# A nanobody against a helical face of a Bacteroidota protein

The surface this nanobody covers is mostly helical, a patch of leucines and aromatic rings set among charged side chains, with a few loop residues completing the site. It belongs to a regulator of ribonuclease activity B domain-containing protein from Bacteroidota, and the sequence may represent just one domain.

Target: MQTDLTQLKSIFIKMNEDGFDTKSSLKWSFYFIDTRKDKLELLFRELKDYNYVIEKFDFNKDDEWVLQVSKIDSLTPEKLHKRNIAFNELADFYDAKLYDGWDVEKL

Starting nanobody: QLQLVESGGGLVQAGGSLRLSCTASGSIYAIGWFRQGPGKEREFVAYIFWSDGSTYYADSVKGRFTISRDNAKNTLYLQMNSLKSEDTAVYYCAAVDGDVPFGPVWGKGTRVTVSS

Predicted starting complex, target first:
Amino acid sequence: MQTDLTQLKSIFIKMNEDGFDTKSSLKWSFYFIDTRKDKLELLFRELKDYNYVIEKFDFNKDDEWVLQVSKIDSLTPEKLHKRNIAFNELADFYDAKLYDGWDVEKL
Amino acid sequence: QLQLVESGGGLVQAGGSLRLSCTASGSIYAIGWFRQGPGKEREFVAYIFWSDGSTYYADSVKGRFTISRDNAKNTLYLQMNSLKSEDTAVYYCAAVDGDVPFGPVWGKGTRVTVSS
Repeated sequence: MQTDLTQLKSIFIKMNEDGFDTKSSLKWSFYFIDTRKDKLELLFRELKDYNYVIEKFDFNKDDEWVLQVSKIDSLTPEKLHKRNIAFNELADFYDAKLYDGWDVEKL
Repeated sequence: QLQLVESGGGLVQAGGSLRLSCTASGSIYAIGWFRQGPGKEREFVAYIFWSDGSTYYADSVKGRFTISRDNAKNTLYLQMNSLKSEDTAVYYCAAVDGDVPFGPVWGKGTRVTVSS
């Protein structure tokens, strides 16, 4: 996933305009993709130890597994940028196809 | 800060063997070997989990390479047997730090050249 701090700052401004309180705790989701379930299971072993939970873990009809994990967190653009960088590197370490991105929802 | 030092690279004839070492200076959650051949992207070779010793290998090296560790020396090994010219690469040790969540630390690499 490409990540750009200036772009994230702009996204956070839009989120606040749309009624998200980005300074509060929100449910942040992160998505990992691979053709093999076992690689994503190994990646989740690490995330579980840091209090992430599985929201969804399904095989799509395009022959890919999609792992959605979530954590209740209070993120800034700077913290999310660092998280995105770390998750790209984590995907590379576990030989996963890619870290596909994030989203957020109100609690 | 976790640091990784690789050693054991060199020149070896096809069919030969070589053992790589990687010594870590800190806590390890998972640690493994990656390689980058000439003109190729970096690829996974093998890794091992610290907690239960589970090992995982790329299909291209199964049956020829063995990953192992010495817990007392905090050292990872890669025993490479039946080497082929396709195994020519810079081999990198990489680890996930047991004390810092996310983001692997990479060694500087050790070169392996397999001559025909």

The structures, and every verdict on whether a change helps or hurts binding, are computed rather than measured. Numbering is sequential along each chain, with no antibody scheme, and all changes are in the binder.

## Round 1

Y29E, G98I and G103L come together. Y29 rests on target E46 and hydrogen-bonds to D49 and the R45 backbone, while the glycines graze target Y50, A86 and E89. The combination is predicted to be severely damaging, leaving no reliable binding pose. A glutamate beside two target acids may be repelled, and the loop may need its glycines.

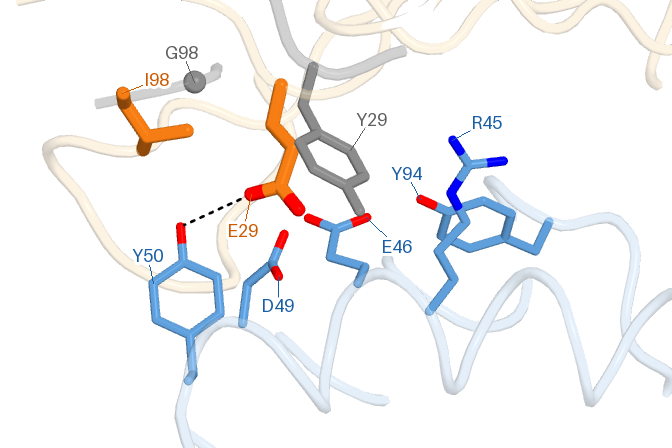
Y29E and G98I near target E46, D49 and Y50, with old side chains gray, new ones orange and target residues blue. Dashes in these pictures mark polar contacts in a single prediction; the text goes by what most predictions agree on, which may be fewer bonds.

## Round 2

Y29V removes the same tyrosine, Y56V takes a ring off target L42, and A95L enlarges a residue that brushes target F93. The set is computed to be strongly unfavorable. The binder cannot be placed with confidence, perhaps because valines lack the reach of the tyrosines.

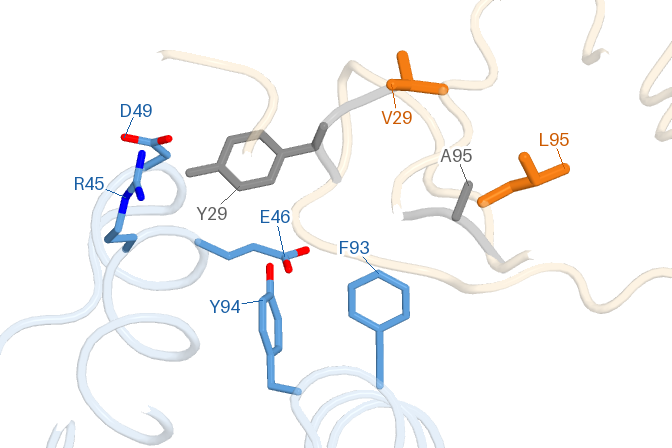
Y29V and A95L, overlaid on the earlier pose, near target E46, D49 and F93.

## Round 3

D52E lengthens the salt-bridge partner of target R45, A94Y adds bulk against target F93, and D97V replaces an acid skimming target Y50. Together they are predicted to be very damaging. No dependable pose emerges; a tyrosine may not fit in the alanine's space.

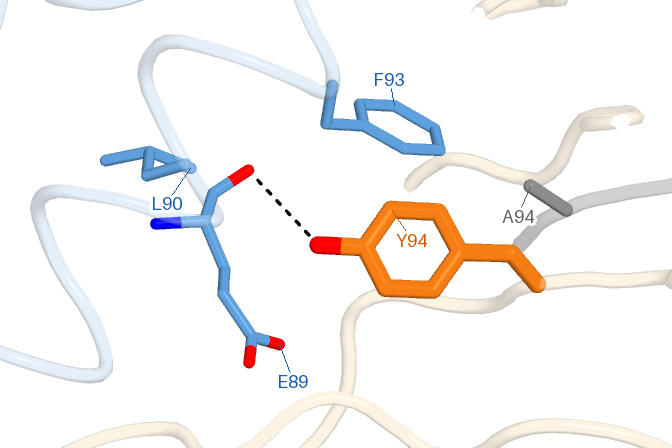
A94Y beside target E89, L90 and F93.

## Round 4

Y29K puts a positive charge by target E46 and D49, and A30F enlarges an alanine lying against target F93. This pair is computed to be highly unfavorable, with no trustworthy pose. Crowding at binder position 30 is a plausible cause.

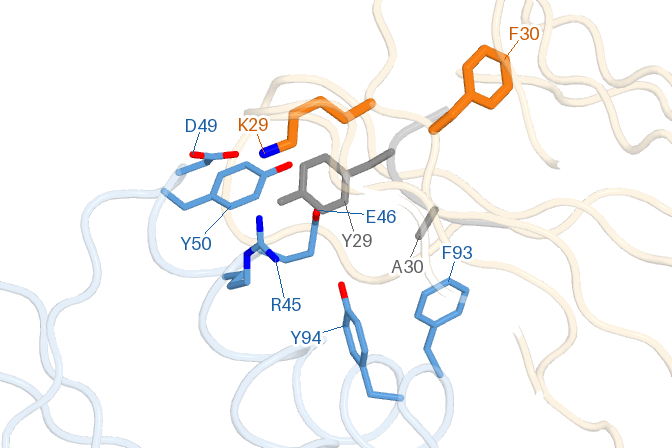
Y29K and A30F near target E46, D49 and F93.

## Round 5

Y29K, facing the same acids, now comes with Y56W, which broadens the ring on target L42. The pair is predicted to be strongly advantageous, and both changes enter the best design so far.

K29 stays against target E46 and forms a salt bridge with D49, W56 still covers target L42, and the backbone of binder V100 gains a hydrogen bond to target Y50. Charge pairing, the larger ring or both could account for the gain. The lysine's presence here points suspicion at A30F in round 4.

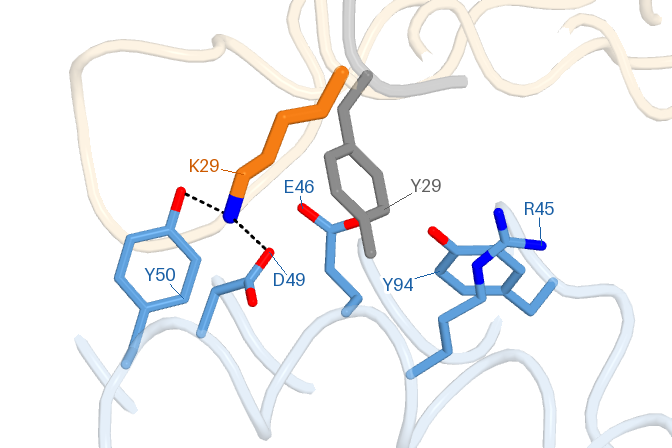
Y29K among target R45, E46 and D49.

## Round 6

K29A removes that salt bridge, F49N replaces a ring lying on target L42, R45 and Y94, and P101W replaces a proline against target Y50. The result is computed to be very unfavorable, and the pose becomes uncertain. Stripping two contacting side chains while enlarging a third probably disrupts too much.

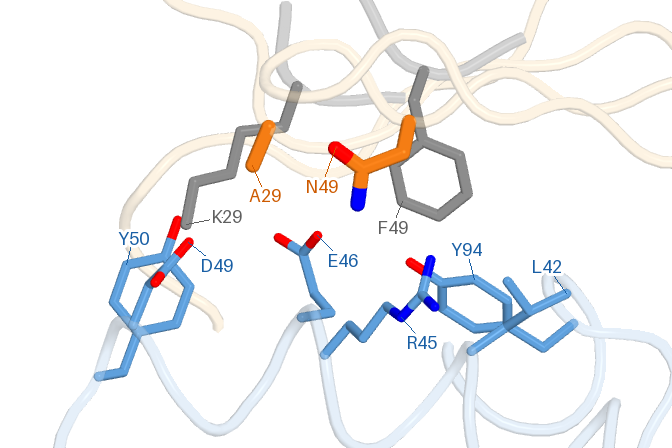
K29A and F49N facing target L42, R45, D49 and Y94.

## Round 7

G32S and S54T alter residues in glancing contact with target F93 and R45, respectively, and P101S takes the proline off target Y50. These changes are predicted to be severely damaging.

New contacts do form: S32 meets target F93, T54 meets target L42, and S101 touches target R83 and hydrogen-bonds to Y52. But binder F49 leaves target L42 and Y94, suggesting a shifted fit in which polar contacts poorly repay lost hydrophobic packing.

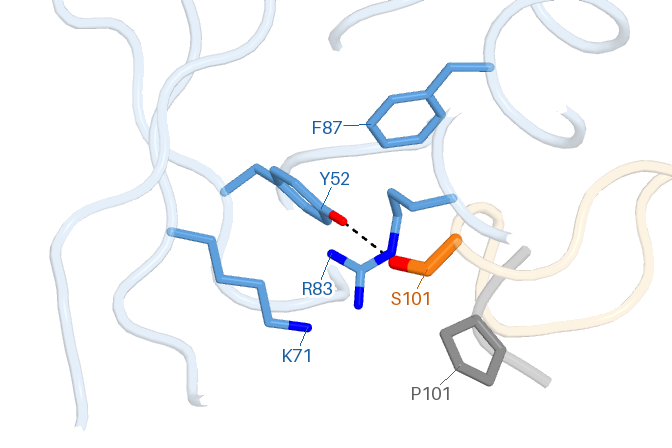
P101S near target Y52, R83 and F87, with the old binder overlaid on the new pose.

## Round 8

G32V adds a branched side chain near target F93, and F102Y adds a hydroxyl to the ring nestled among target L47, Y50, Y52, R83 and F87. The variant is computed to be strongly unfavorable and has no convincing pose. Burying the hydroxyl may be costly, or the valine may lack room.

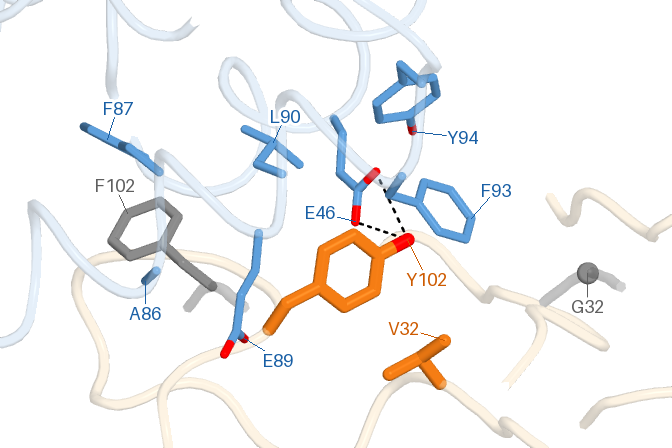
F102Y and G32V near target F87, L90 and F93.

## Round 9

Y47W and F49Y enlarge two rings that both lie on target L42 and Y94. Though conservative, the changes are predicted to be highly damaging. No reliable pose remains, which suggests little spare space around at least one ring.

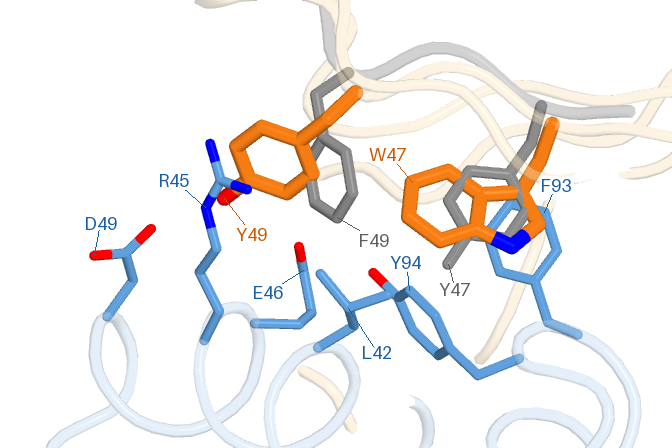
Y47W and F49Y by target L42, R45 and Y94.

## Round 10

G32T and S54G alter the light contacts with target F93 and R45, while F102T removes the ring from the pocket around target F87. This set is computed to be very unfavorable, with the binder's placement unresolved. Threonine is probably too small for that pocket, though the other changes may contribute.

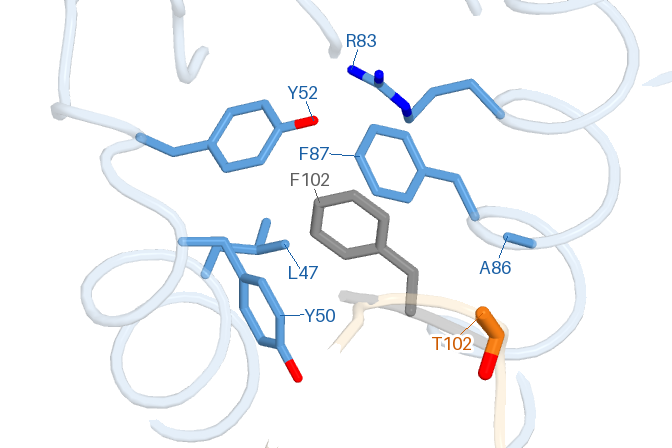
F102T among target L47, Y50, Y52 and F87.

## Round 11

K29Y trades the salt bridge with target D49 for the original tyrosine. I31M changes a residue grazing target F93, and P104V one resting on target E89 and F93. The trio is predicted to be advantageous and is carried forward alongside W56.

Y29 regains its hydrogen bonds, M31 remains marginal, and both V104 and binder F102 now reach target L90. Fuller hydrophobic packing is a likely reason, although no single change is isolated.

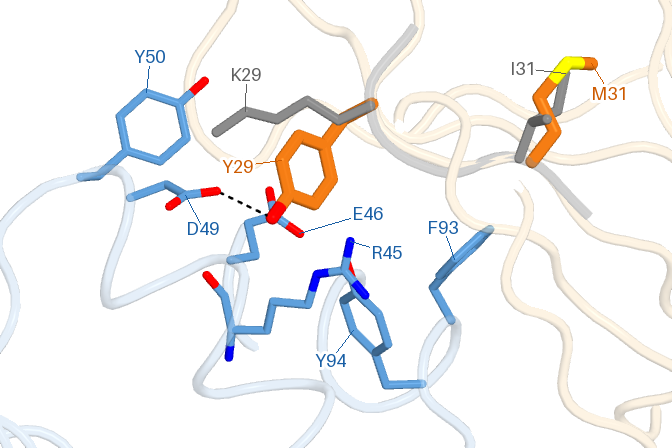
K29Y and I31M near target R45, D49 and F93.

## Round 12

D97F replaces an acid with no lasting target contact, and P101W replaces the proline on target Y50. Against the best design so far, the pair is computed to be strongly unfavorable. W101 settles on target K82, binder V104 leaves target L90, and binder S51 loses a hydrogen bond to target R45. The bulky rings may pull the loop out of register.

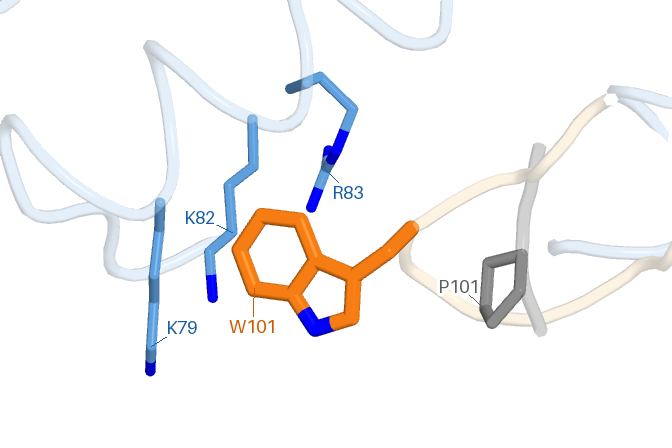
P101W near target K79, K82 and R83, with the old binder overlaid on the new pose.

## Round 13

Y29F deletes the hydroxyl that bonds to target D49 and the R45 backbone, and P101E puts an acid against target Y50. The variant is predicted to be damaging. F29 lies on target R45 and E46 without those bonds, and E101 still meets target Y50. The cost may lie in the missing hydroxyl or the lost rigidity of proline.

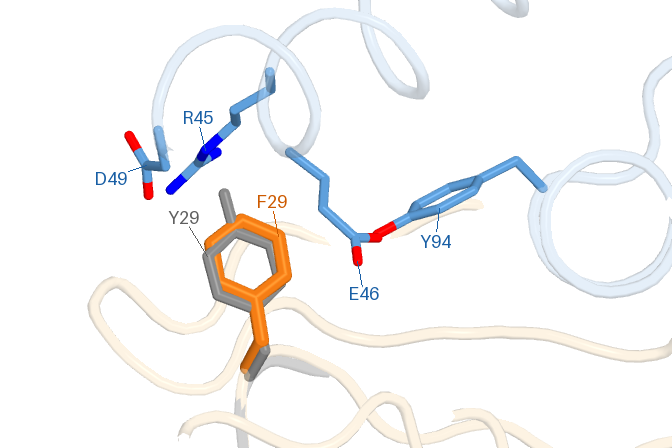
Y29F beside target R45, E46 and D49.

## Round 14

Y29A removes the hydrogen-bonding tyrosine, F49Q replaces the ring on target L42, R45 and Y94, and A94V enlarges a contact with target F93. The outcome is computed to be unfavorable. V94 stays on target F93, but A29 and Q49 only skim the surface, so lost aromatic packing is the likely explanation.

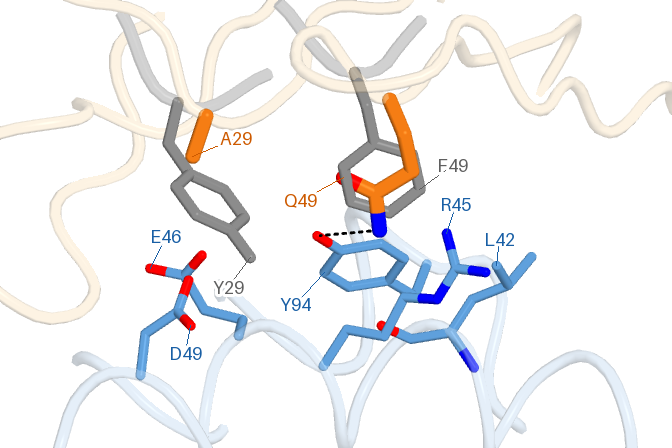
F49Q and Y29A opposite target L42, R45, E46 and Y94.

## Round 15

F49R makes that same ring position basic, D52S removes the salt bridge to target R45, and W56Y restores tyrosine on target L42. Together these are predicted to be damaging. R49 pairs with target D49, and Y56 hydrogen-bonds to target R36 while touching K39 and L42. Target R45, however, faces a like charge and loses its bonds to binder positions 51, 52 and 54, which probably outweighs those gains.

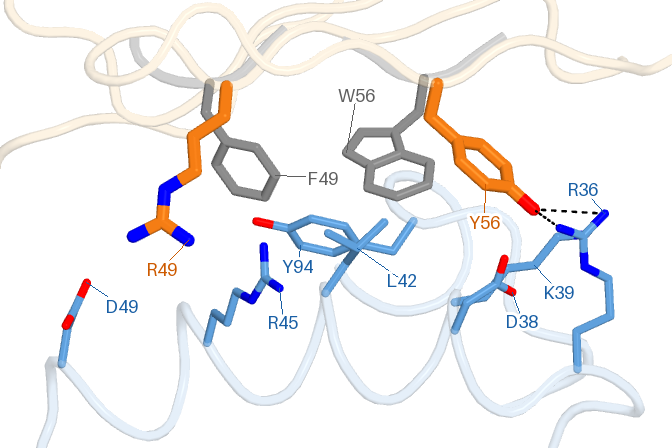
W56Y and F49R near target R36, L42, R45 and D49.

## Round 16

F49R again replaces the ring, this time with G98A at a glycine brushing target Y50. The pair is computed to be unfavorable. R49 presses against target R45, which loses its hydrogen bonds to binder S51 and S54, while A98 stays peripheral. Repulsion between the arginines would fit both this round and the previous one.

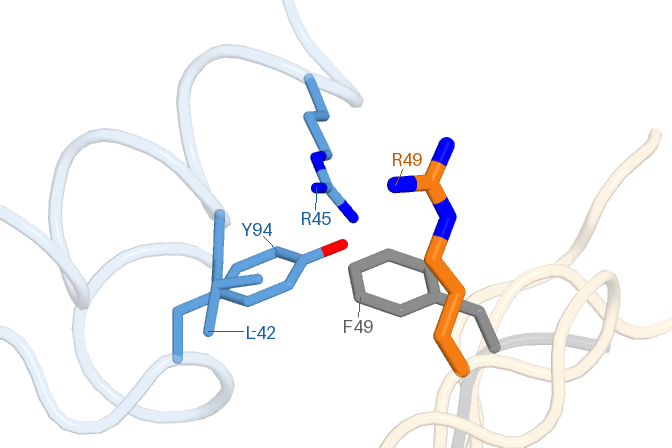
F49R beside target L42, R45 and Y94.

## Round 17

Y47F removes the hydroxyl from a ring on target L42, F93 and Y94, and S54Y replaces a serine hydrogen-bonded to target R45. The changes are predicted to be advantageous, and both are kept. F47 retains the same neighbors, while Y54 exchanges the hydrogen bond for contact with target L42. Better burial of that leucine, a less polar ring at binder position 47, or both may explain the gain.

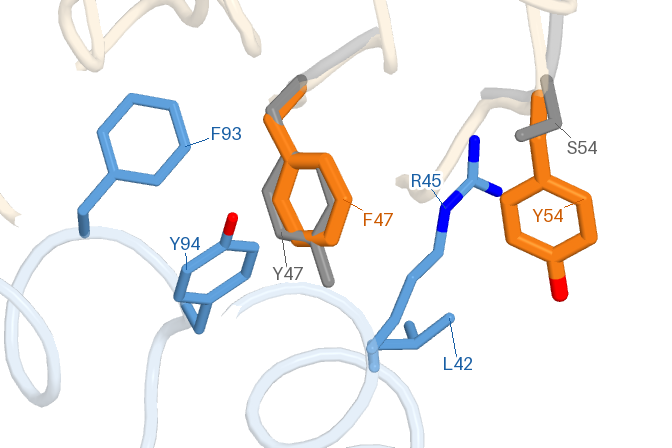
Y47F and S54Y around target L42, R45, F93 and Y94.

## The final design and what the target wants

The best design overall comes from round 17 and carries I31M, Y47F, S54Y, Y56W and P104V. Relative to the start, this set is computed to be strongly favorable, with a confidently modelled interface.

Final nanobody: QLQLVESGGGLVQAGGSLRLSCTASGSIYAMGWFRQGPGKEREFVAFIFWSDGYTWYADSVKGRFTISRDNAKNTLYLQMNSLKSEDTAVYYCAAVDGDVPFGVVWGKGTRVTVSS

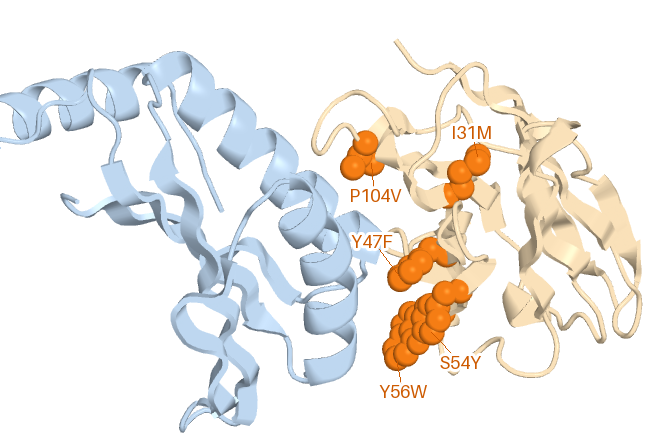
The whole final complex, with the target pale blue, the binder pale orange and side chains that differ from the start as orange spheres.

The predictions favor aromatic cover for target L42, supplied by binder F47, F49, Y54 and W56. They also favor phenylalanine at binder position 102, in the pocket around target Y50 and F87, with proline at 101 and a compact hydrophobic residue at 104 reaching target L90. Target F93 is enclosed by binder A30, F34, F47, A94 and V96.

Among the polar contacts, the models favor binder S51 and D52 as partners for target R45, and a side chain at binder position 29 that can bond to target D49, either tyrosine or lysine.

Because the changes came in groups, the cautions are inferences. The predictions argue against large rings at binder positions 30 and 94, replacing G32, P101 or F102, an acid at 29, and polar or positively charged substitutes for F49.